A protein surface built from strands and loops poses a mixed chemical problem: its exposed backbone needs hydrogen-bond partners, while the hydrophobic and charged side chains beside it need suitable neighbours of their own. Here that surface belonged to a bacterial cupin, and the binder was an antibody Fv. All complexes were modelled and all outcomes predicted, not measured.

Target sequence: MAKLVDQPAQIKTTDHKIINEFIGRANSKTSSVSIALLESPVGWKEPGQVPGFAEYSVVLEGILHVETKTGSFDVNAGQAIIVEKDEWVRYSTPKKWTKYLAVCIPAFSPDKVYQDE

Starting design: VH: QVQLLESGGKLVKPGGSLRLSCAASGFTFSDYSMIWIRQAPGKGLEWISYITLIGNVIIYADSLMGRFTISRDNAKNSLYLQMNSLRTEDTAVYYCARERGIEYGGFKVATGFDHWGQGTLVTVSS VL: DIVMTQSPLSLPVTPGEPASISCRSSQSLNPNNEFQHVEWYLQKPGQSPQLLIYLASNRFSGVPDRFSGSGSGTDFTLKISRVEAEDAGVYYCMQDTPDSLTFGGGTKVEIK

Co-folded model of the target and the binder:
């Protein structure tokens, strides 16, 4: 049976931005996947972390910069990037305001992430 | 080890100004949003101001009425609070703290403040 | 502005007994969101606050499992299943919305 998700759940970030999660533990009570819309201003940079889940990002507008231990990537609009679980990653938007979908498998959970240190 | 060390607290007269510093070590300071909190003697905790890791968003508690300015210098691993037009009710221990975050799709979910400094005492009295 | 009201203000507890601390917000926090941005802190005498619980119900690293948090909307609770002497101090809840951060007034836990 199909289920309409009327509104995202808004999750506050450390940099005064909002994660709009449509599907996942916060909103639809879904544990297999989370799907969130993220909008990031130019010049934004996050600390690196090692997530306990895979992350798939699809860039809708702008350029998402992604650092990994094996290299770095500029992910342009119309492109996507796969980051496997347990891989170190750091995201940023140094060049443009960027809008992207983040897909996490399994769904994001607060207890499945290590912070970089 | 992670350390935050506030300094600059002293006795000042009402109407005066004072600048507090918070020196960070043992972690990458530029990766963390920061906050100032104060605690008047015998009272609870009161939020003062918040600044993001690169300083592009700054928020103040409404009660301060524009008298305080938060800033940071990531090259010096330092956070600052400029306090102007001080009043006796500003007497307090002032703490800095760093905001903890956990990864979600490239953003960090806010999960509170995991390290606090020891505090510095500001006394505003005639 | 959101007001966080803690009760009780003072809580004397016999060692080994449970304790429960309430925090109530003046407005519903994070509606439609399982991840409630409420944290709990302990300030032991003469010390800076330390983080205990984040996102209403998640224990911070190193926090004993006798501490648990729960709640959503307007009502949040911190429970200690068996209080120990080292748990004495003042407990604060904090809400973290996009517009402001607000601490509760504090609950002083005293060991009898």
């Amino acid at each position: 049976m199909a289920k309409l998700v009327d509104q995202p759940a808004q999750i506050k970030t450390t940099d005064h931005k909002i994660i709009n999660e449509f599907i996942g533990r916060a909103n639809s009570k879904t544990s297999s996947v989370s799907i969130a819309l993220l909008e990031s201003p130019v010049g934004w940079k996050e600390p690196g972390q090692v997530p306990g889940f895979a992350e798939y990002s699809v860039v809708l507008e702008g350029i998402l910069h992604v650092e990994t231990k094996t290299g770095s990537f500029d992910v342009n609009a119309g492109q996507a990037i796969i980051v496997e679980k347990d891989e170190w990653v750091r995201y940023s938007t140094p060049k443009k305001w960027t809008k992207y979908l983040a897909v996490c498998i399994p769904a994001f959970s607060p207890d499945k992430v290590y912070q970089d240190e | 080890q992670v350390q935050l060390l506030e300094s600059g607290g002293k006795l000042v007269k009402p109407g005066g100004s004072l600048r507090l510093s918070c020196a960070a070590s043992g972690f990458t300071f530029s990766d963390y949003s920061m906050i100032w909190i104060r605690q008047a003697p015998g009272k609870g905790l009161e939020w003062i101001s918040y600044i993001t890791l690169i300083g592009n968003v700054i928020i103040y508690a409404d009660s301060l009425m524009g008298r305080f300015t938060i800033s940071r210098d990531n090259a010096k691993n330092s956070l600052y609070l400029q306090m102007n037009s001080l009043r006796t009710e500003d007497t307090a221990v002032y703490y800095c703290a760093r905001e903890r975050g956990i990864e979600y799709g490239g953003f960090k979910v806010a999960t509170g403040f995991d390290h606090w400094g020891q505090g510095t005492l500001v006394t505003v009295s005639s | 502005d959101i007001v966080m009201t803690q009760s009780p203000l003072s809580l004397p507890v016999t060692p080994g007994e449970p304790a429960s601390i309430s925090c109530r917000s003046s407005q519903s926090l994070n509606p439609n969101n399982e991840f409630q941005h409420v944290e709990w802190y302990l300030q032991k005498p003469g010390q800076s606050p330390q983080l205990l619980i984040y996102l209403a119900s998640n224990r911070f690293s190193g926090v004993p499992d006798r501490f648990s948090g729960s709640g959503s909307g307007t009502d949040f609770t911190l429970k200690i299943s068996r209080v120990e002497a080292e748990d004495a101090g003042v407990y604060y809840c904090m809400q973290d919305t996009p517009d402001s951060l607000t601490f509760g007034g504090g609950t002083k836990v005293e060991i009898k």

Numbering is sequential along each chain, not by an antibody scheme. Binder residues carry VH or VL, and all others are the target's. At the start, CDR-H3 paired its backbone with K12 and T14, CDR-H2 lay against D15 and H16, and VL D96 formed a salt bridge with K12. Each round was compared with the parent sequence, the best design up to that point.

Round 1, VH V57I, left predicted binding about the same. In CDR-H2, valine and isoleucine both rested against H16, so the extra carbon found no new partner. Valine stayed.

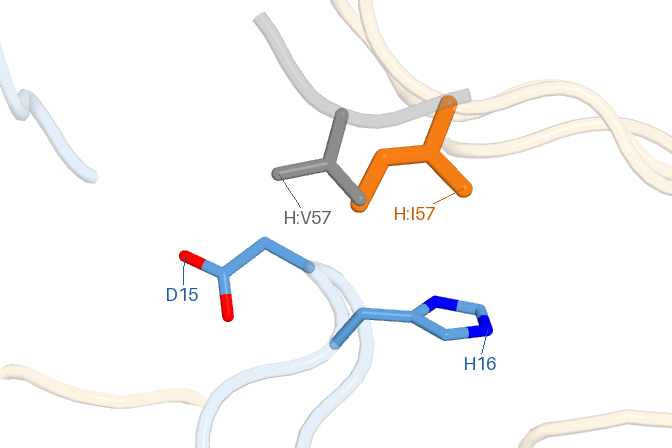
VH V57I beside target D15 and H16, with the old side chain in gray, the new one in orange and target residues in blue. Only one of the repeated predictions is pictured each time, with dashes for its possible hydrogen bonds; only those that persist from model to model count as bonds in the text.

In round 2, VH Y104I gave a better predicted binder and entered the parent sequence. This CDR-H3 tyrosine had nestled among I11, I19, A36, C104 and F108 and hydrogen-bonded to E21 and S34. With isoleucine the pose shifted, and the side chain lay against P110 and Y114 instead. CDR-H2 gained contacts from VH L53 to D15, VH N56 to the V42 backbone and VH V57 to P41. Meanwhile VH D31 left P47, VH I102 left F108, and VH G101 lost its hydrogen bond to Q49. The benefit probably came from the rearrangement as a whole, so even a well-connected residue could be worth replacing.

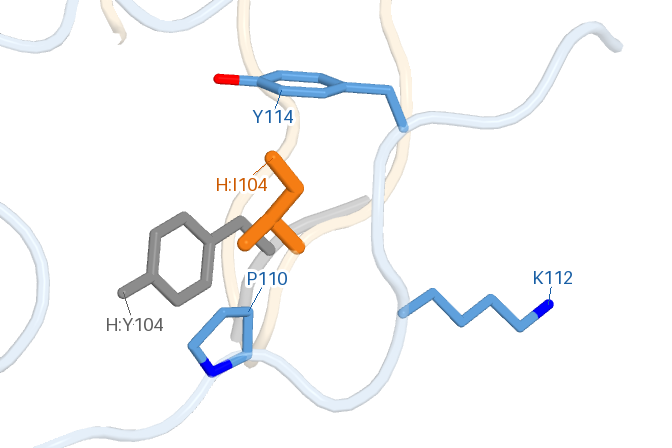
VH Y104I with target P110, K112 and Y114, the old binder laid onto the new pose.

Round 3 tested VL F35V, which performed on a par with the parent sequence in silico. The CDR-L1 phenylalanine had touched I11, A26 and Y114, whereas valine made no lasting contact. The contacts did not explain why this loss was tolerated, and phenylalanine was retained.

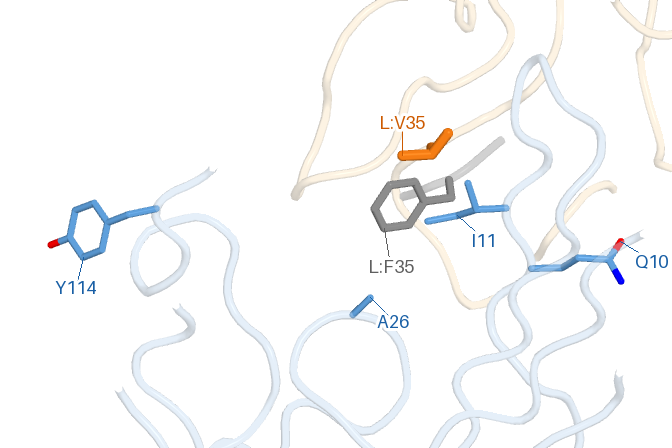
VL F35V with target Q10, I11, A26 and Y114.

With VL P31K in round 4, the modelled interface neither improved nor deteriorated appreciably. Lysine kept this CDR-L1 position against Q7 and added a hydrogen bond to it through its own backbone. However, VH T52 parted from D15 and VL F35 from A26, perhaps cancelling the gain. The edit was dropped.

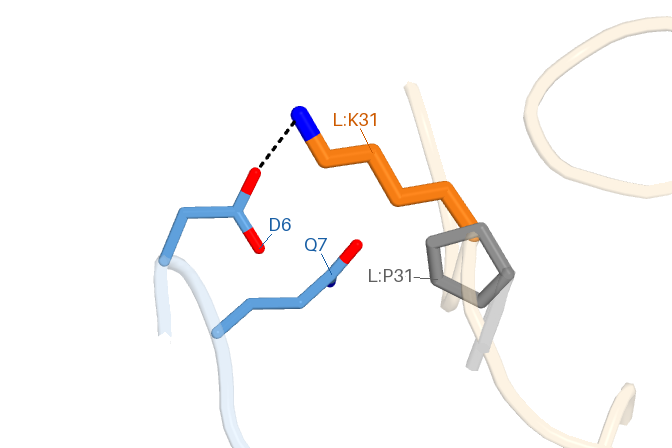
VL P31K near target D6 and Q7.

Round 5, VL S61E, made little difference to predicted binding. The CDR-L2 serine had touched D116 and hydrogen-bonded to it through its backbone. Glutamate held no stable contact, possibly because like charges repel, yet the loss seemed to matter little. Serine remained.

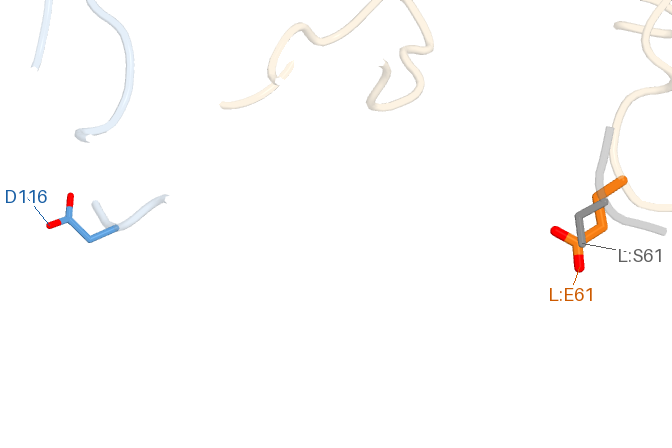
VL S61E near target D116.

Round 6 combined VH K108L and VH V109L, producing a far poorer predicted binder. In the parent sequence's CDR-H3, VH K108 paired backbones with T14 and VH V109 leaned on I11. After the edits, the binder could not be placed reliably on the target, so there were no new contacts to interpret. The leucines may have disturbed this stretch of backbone pairing, but neither could be blamed alone. Both were discarded.

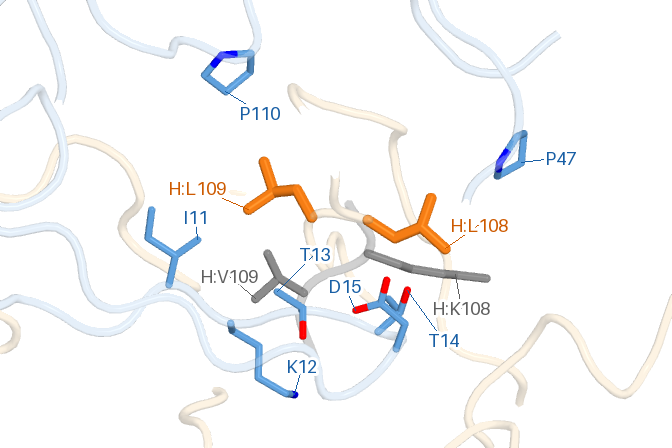
VH K108L and VH V109L with target residues including I11, K12, T13 and T14.

Predicted binding held roughly steady in round 7 with VL N33V. The CDR-L1 asparagine had rested on A9, and valine found no consistent partner, which suggested that this contact contributed little. The parent sequence was unchanged.

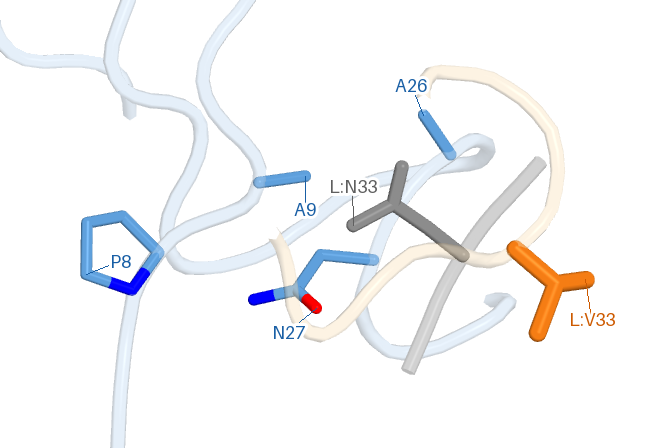
VL N33V with target P8, A9, A26 and N27.

In round 8, VH G106P outperformed the parent sequence in silico and was carried forward. The CDR-H3 glycine had only grazed E46, Q49 and F108, while proline settled against Q49 and F108. Its ring offers nonpolar surface suited to an aromatic neighbour and also restricts the backbone. Better packing, a lower cost of ordering the loop, or both could have accounted for the gain.

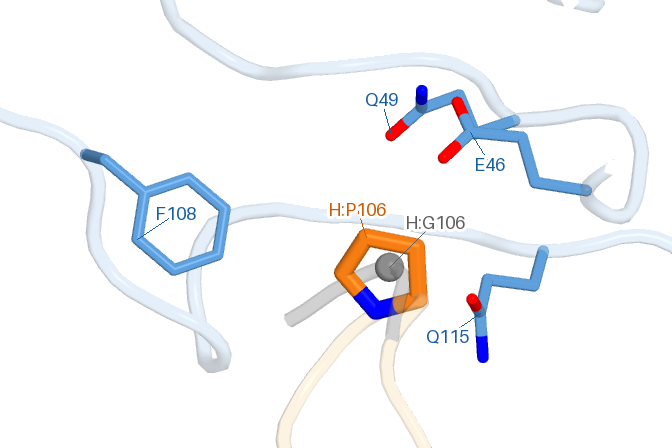
VH G106P with target E46, Q49, F108 and Q115.

Round 9, VL P98L, was predicted to impair binding. Leucine preserved the CDR-L3 proline's packing against Q10 and I18, but the hydrogen bond from its backbone to H16 disappeared. Elsewhere VL N30 left A9, although VH P106 reached V113. Proline plausibly held the backbone in position for that hydrogen bond, and it was kept.

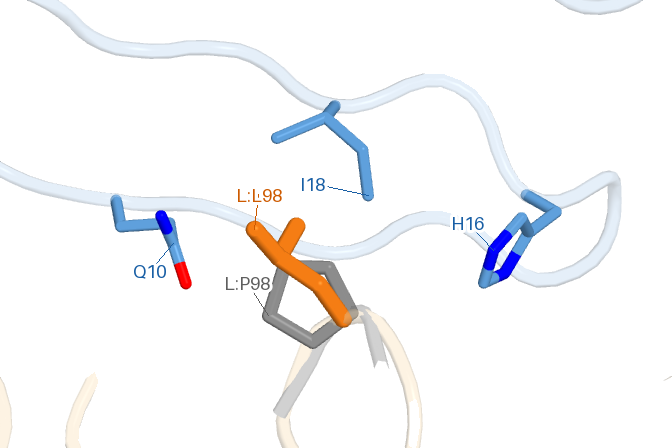
VL P98L with target Q10, H16 and I18.

Round 10 paired VH P106I with VL N33P, and the modelled interface deteriorated. In CDR-H3, isoleucine touched E46 and Q49 but gave up F108, while the new CDR-L1 proline lost the contact with A9. VH F107 also left K17, and VL N30 stopped packing against A9 and Q10. New contacts from VL P31 to P8 and A9, and from VL P98 to K12, apparently did not compensate. The effects of the two edits could not be separated, and neither was adopted.

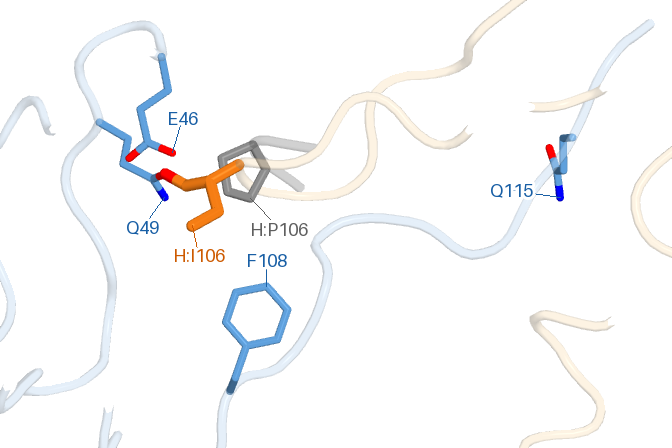
VH P106I with target E46, Q49, F108 and Q115.

In round 11, VL L29F and VL F60L together were predicted to improve binding, and both joined the parent sequence. In CDR-L1, leucine had brushed Q7, P8 and Q10, and phenylalanine brushed only Q7. VL position 60, in CDR-L2, had no persistent contact before or after. The clearer change was at VL N30, which traded its contacts with A9 and Q10 for packing against Q7 and hydrogen bonds to the Q7 and P8 backbones. This suggested an indirect effect on loop shape, though neither edit could take the credit alone.

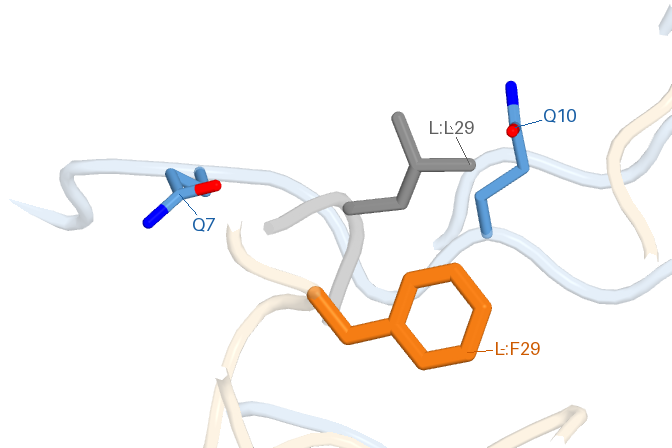
VL L29F near target Q7 and Q10.

Round 12, VH V57L, underperformed in silico and was set aside. By now this CDR-H2 valine touched both H16 and P41, and leucine kept only H16. VH T52 lost D15, VH P106 lost E46, and the VL N32 backbone lost its hydrogen bond to K29, although the VL N30 backbone gained one to Q7. Branching close to the backbone may have suited this position, since isoleucine had been tolerated, albeit before the pose shifted.

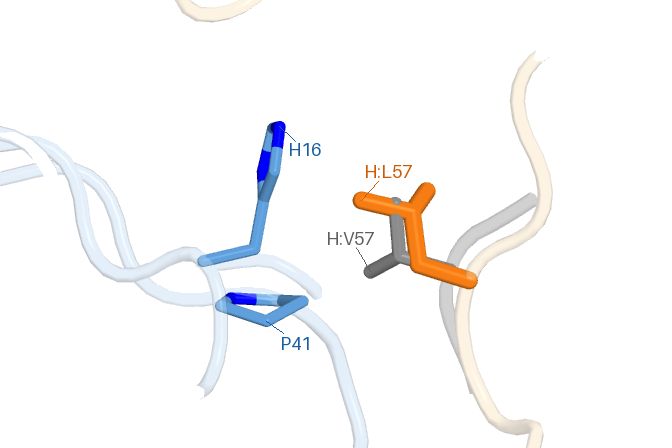
VH V57L with target H16 and P41.

VH I58T, in round 13, was essentially neutral in silico. Neither residue at this CDR-H2 position engaged the target consistently, which probably explained the indifference. Isoleucine stayed.

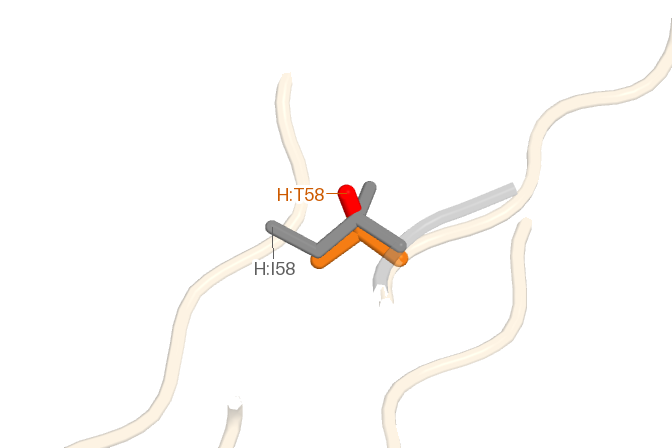
VH I58T, with no target residue close enough to be drawn.

In round 14, VH K108N was predicted to impair binding severely and was rejected. Asparagine kept the CDR-H3 backbone pairing with T14 and replaced lysine's packing against that residue with a hydrogen bond. So modest an exchange did not explain so large a decline. Lysine's length or charge may have mattered, as the leucine of round 6 also lacked both.

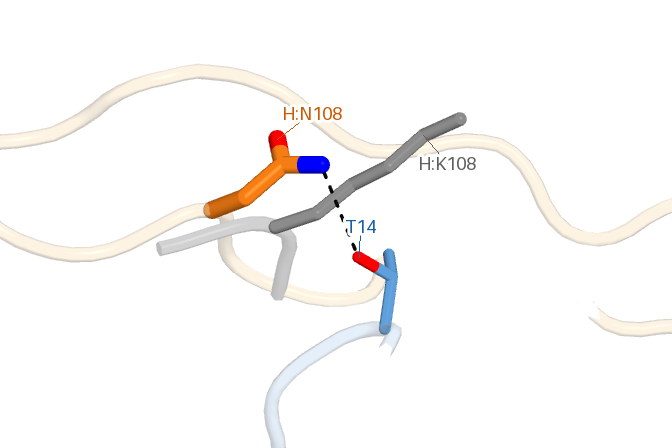
VH K108N beside target T14.

The best design overall came from round 11 and carried VH Y104I, VH G106P, VL L29F and VL F60L. It was a far better predicted binder than the starting design, with a confidently modelled interface.

Final design: VH: QVQLLESGGKLVKPGGSLRLSCAASGFTFSDYSMIWIRQAPGKGLEWISYITLIGNVIIYADSLMGRFTISRDNAKNSLYLQMNSLRTEDTAVYYCARERGIEIGPFKVATGFDHWGQGTLVTVSS VL: DIVMTQSPLSLPVTPGEPASISCRSSQSFNPNNEFQHVEWYLQKPGQSPQLLIYLASNRLSGVPDRFSGSGSGTDFTLKISRVEAEDAGVYYCMQDTPDSLTFGGGTKVEIK

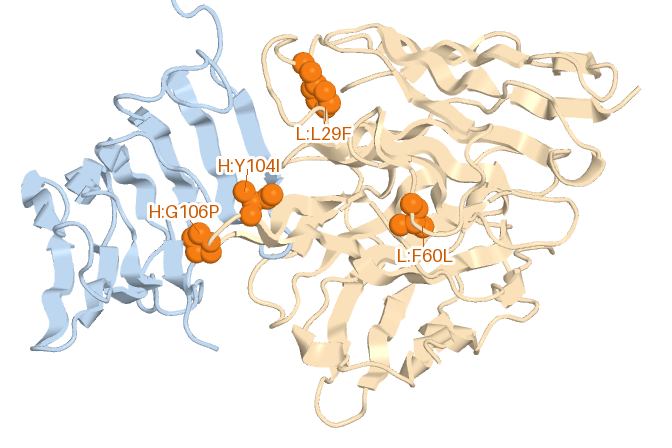
The whole final complex, with the target in pale blue, the binder in pale orange and the side chains that differ from the start as orange spheres.

Taken together, the predictions favored a binder that satisfied the target's backbone around K12 and T14. VH A110 and VH K108 paired with it directly, supported by hydrogen bonds from VH S33, VH Y50 and VL H37, while the acidic VH E99 and VL D96 met the charge of K12. Around this polar core they favored nonpolar side chains: isoleucine at VH 104 against P110, proline at VH 106 against Q49 and F108, valine at VH 57 against H16 and P41, and proline at VL 98 against Q10 and I18. VH F107 and VH V109 covered I19 and I11, respectively.

Single edits at VL 31, 33, 35 and 61 and at VH 58 had little predicted effect. The changes to avoid, by these predictions, were leucine at VH 57 or VL 98, the pairing of VH P106I with VL N33P, and above all the loss of lysine at VH 108.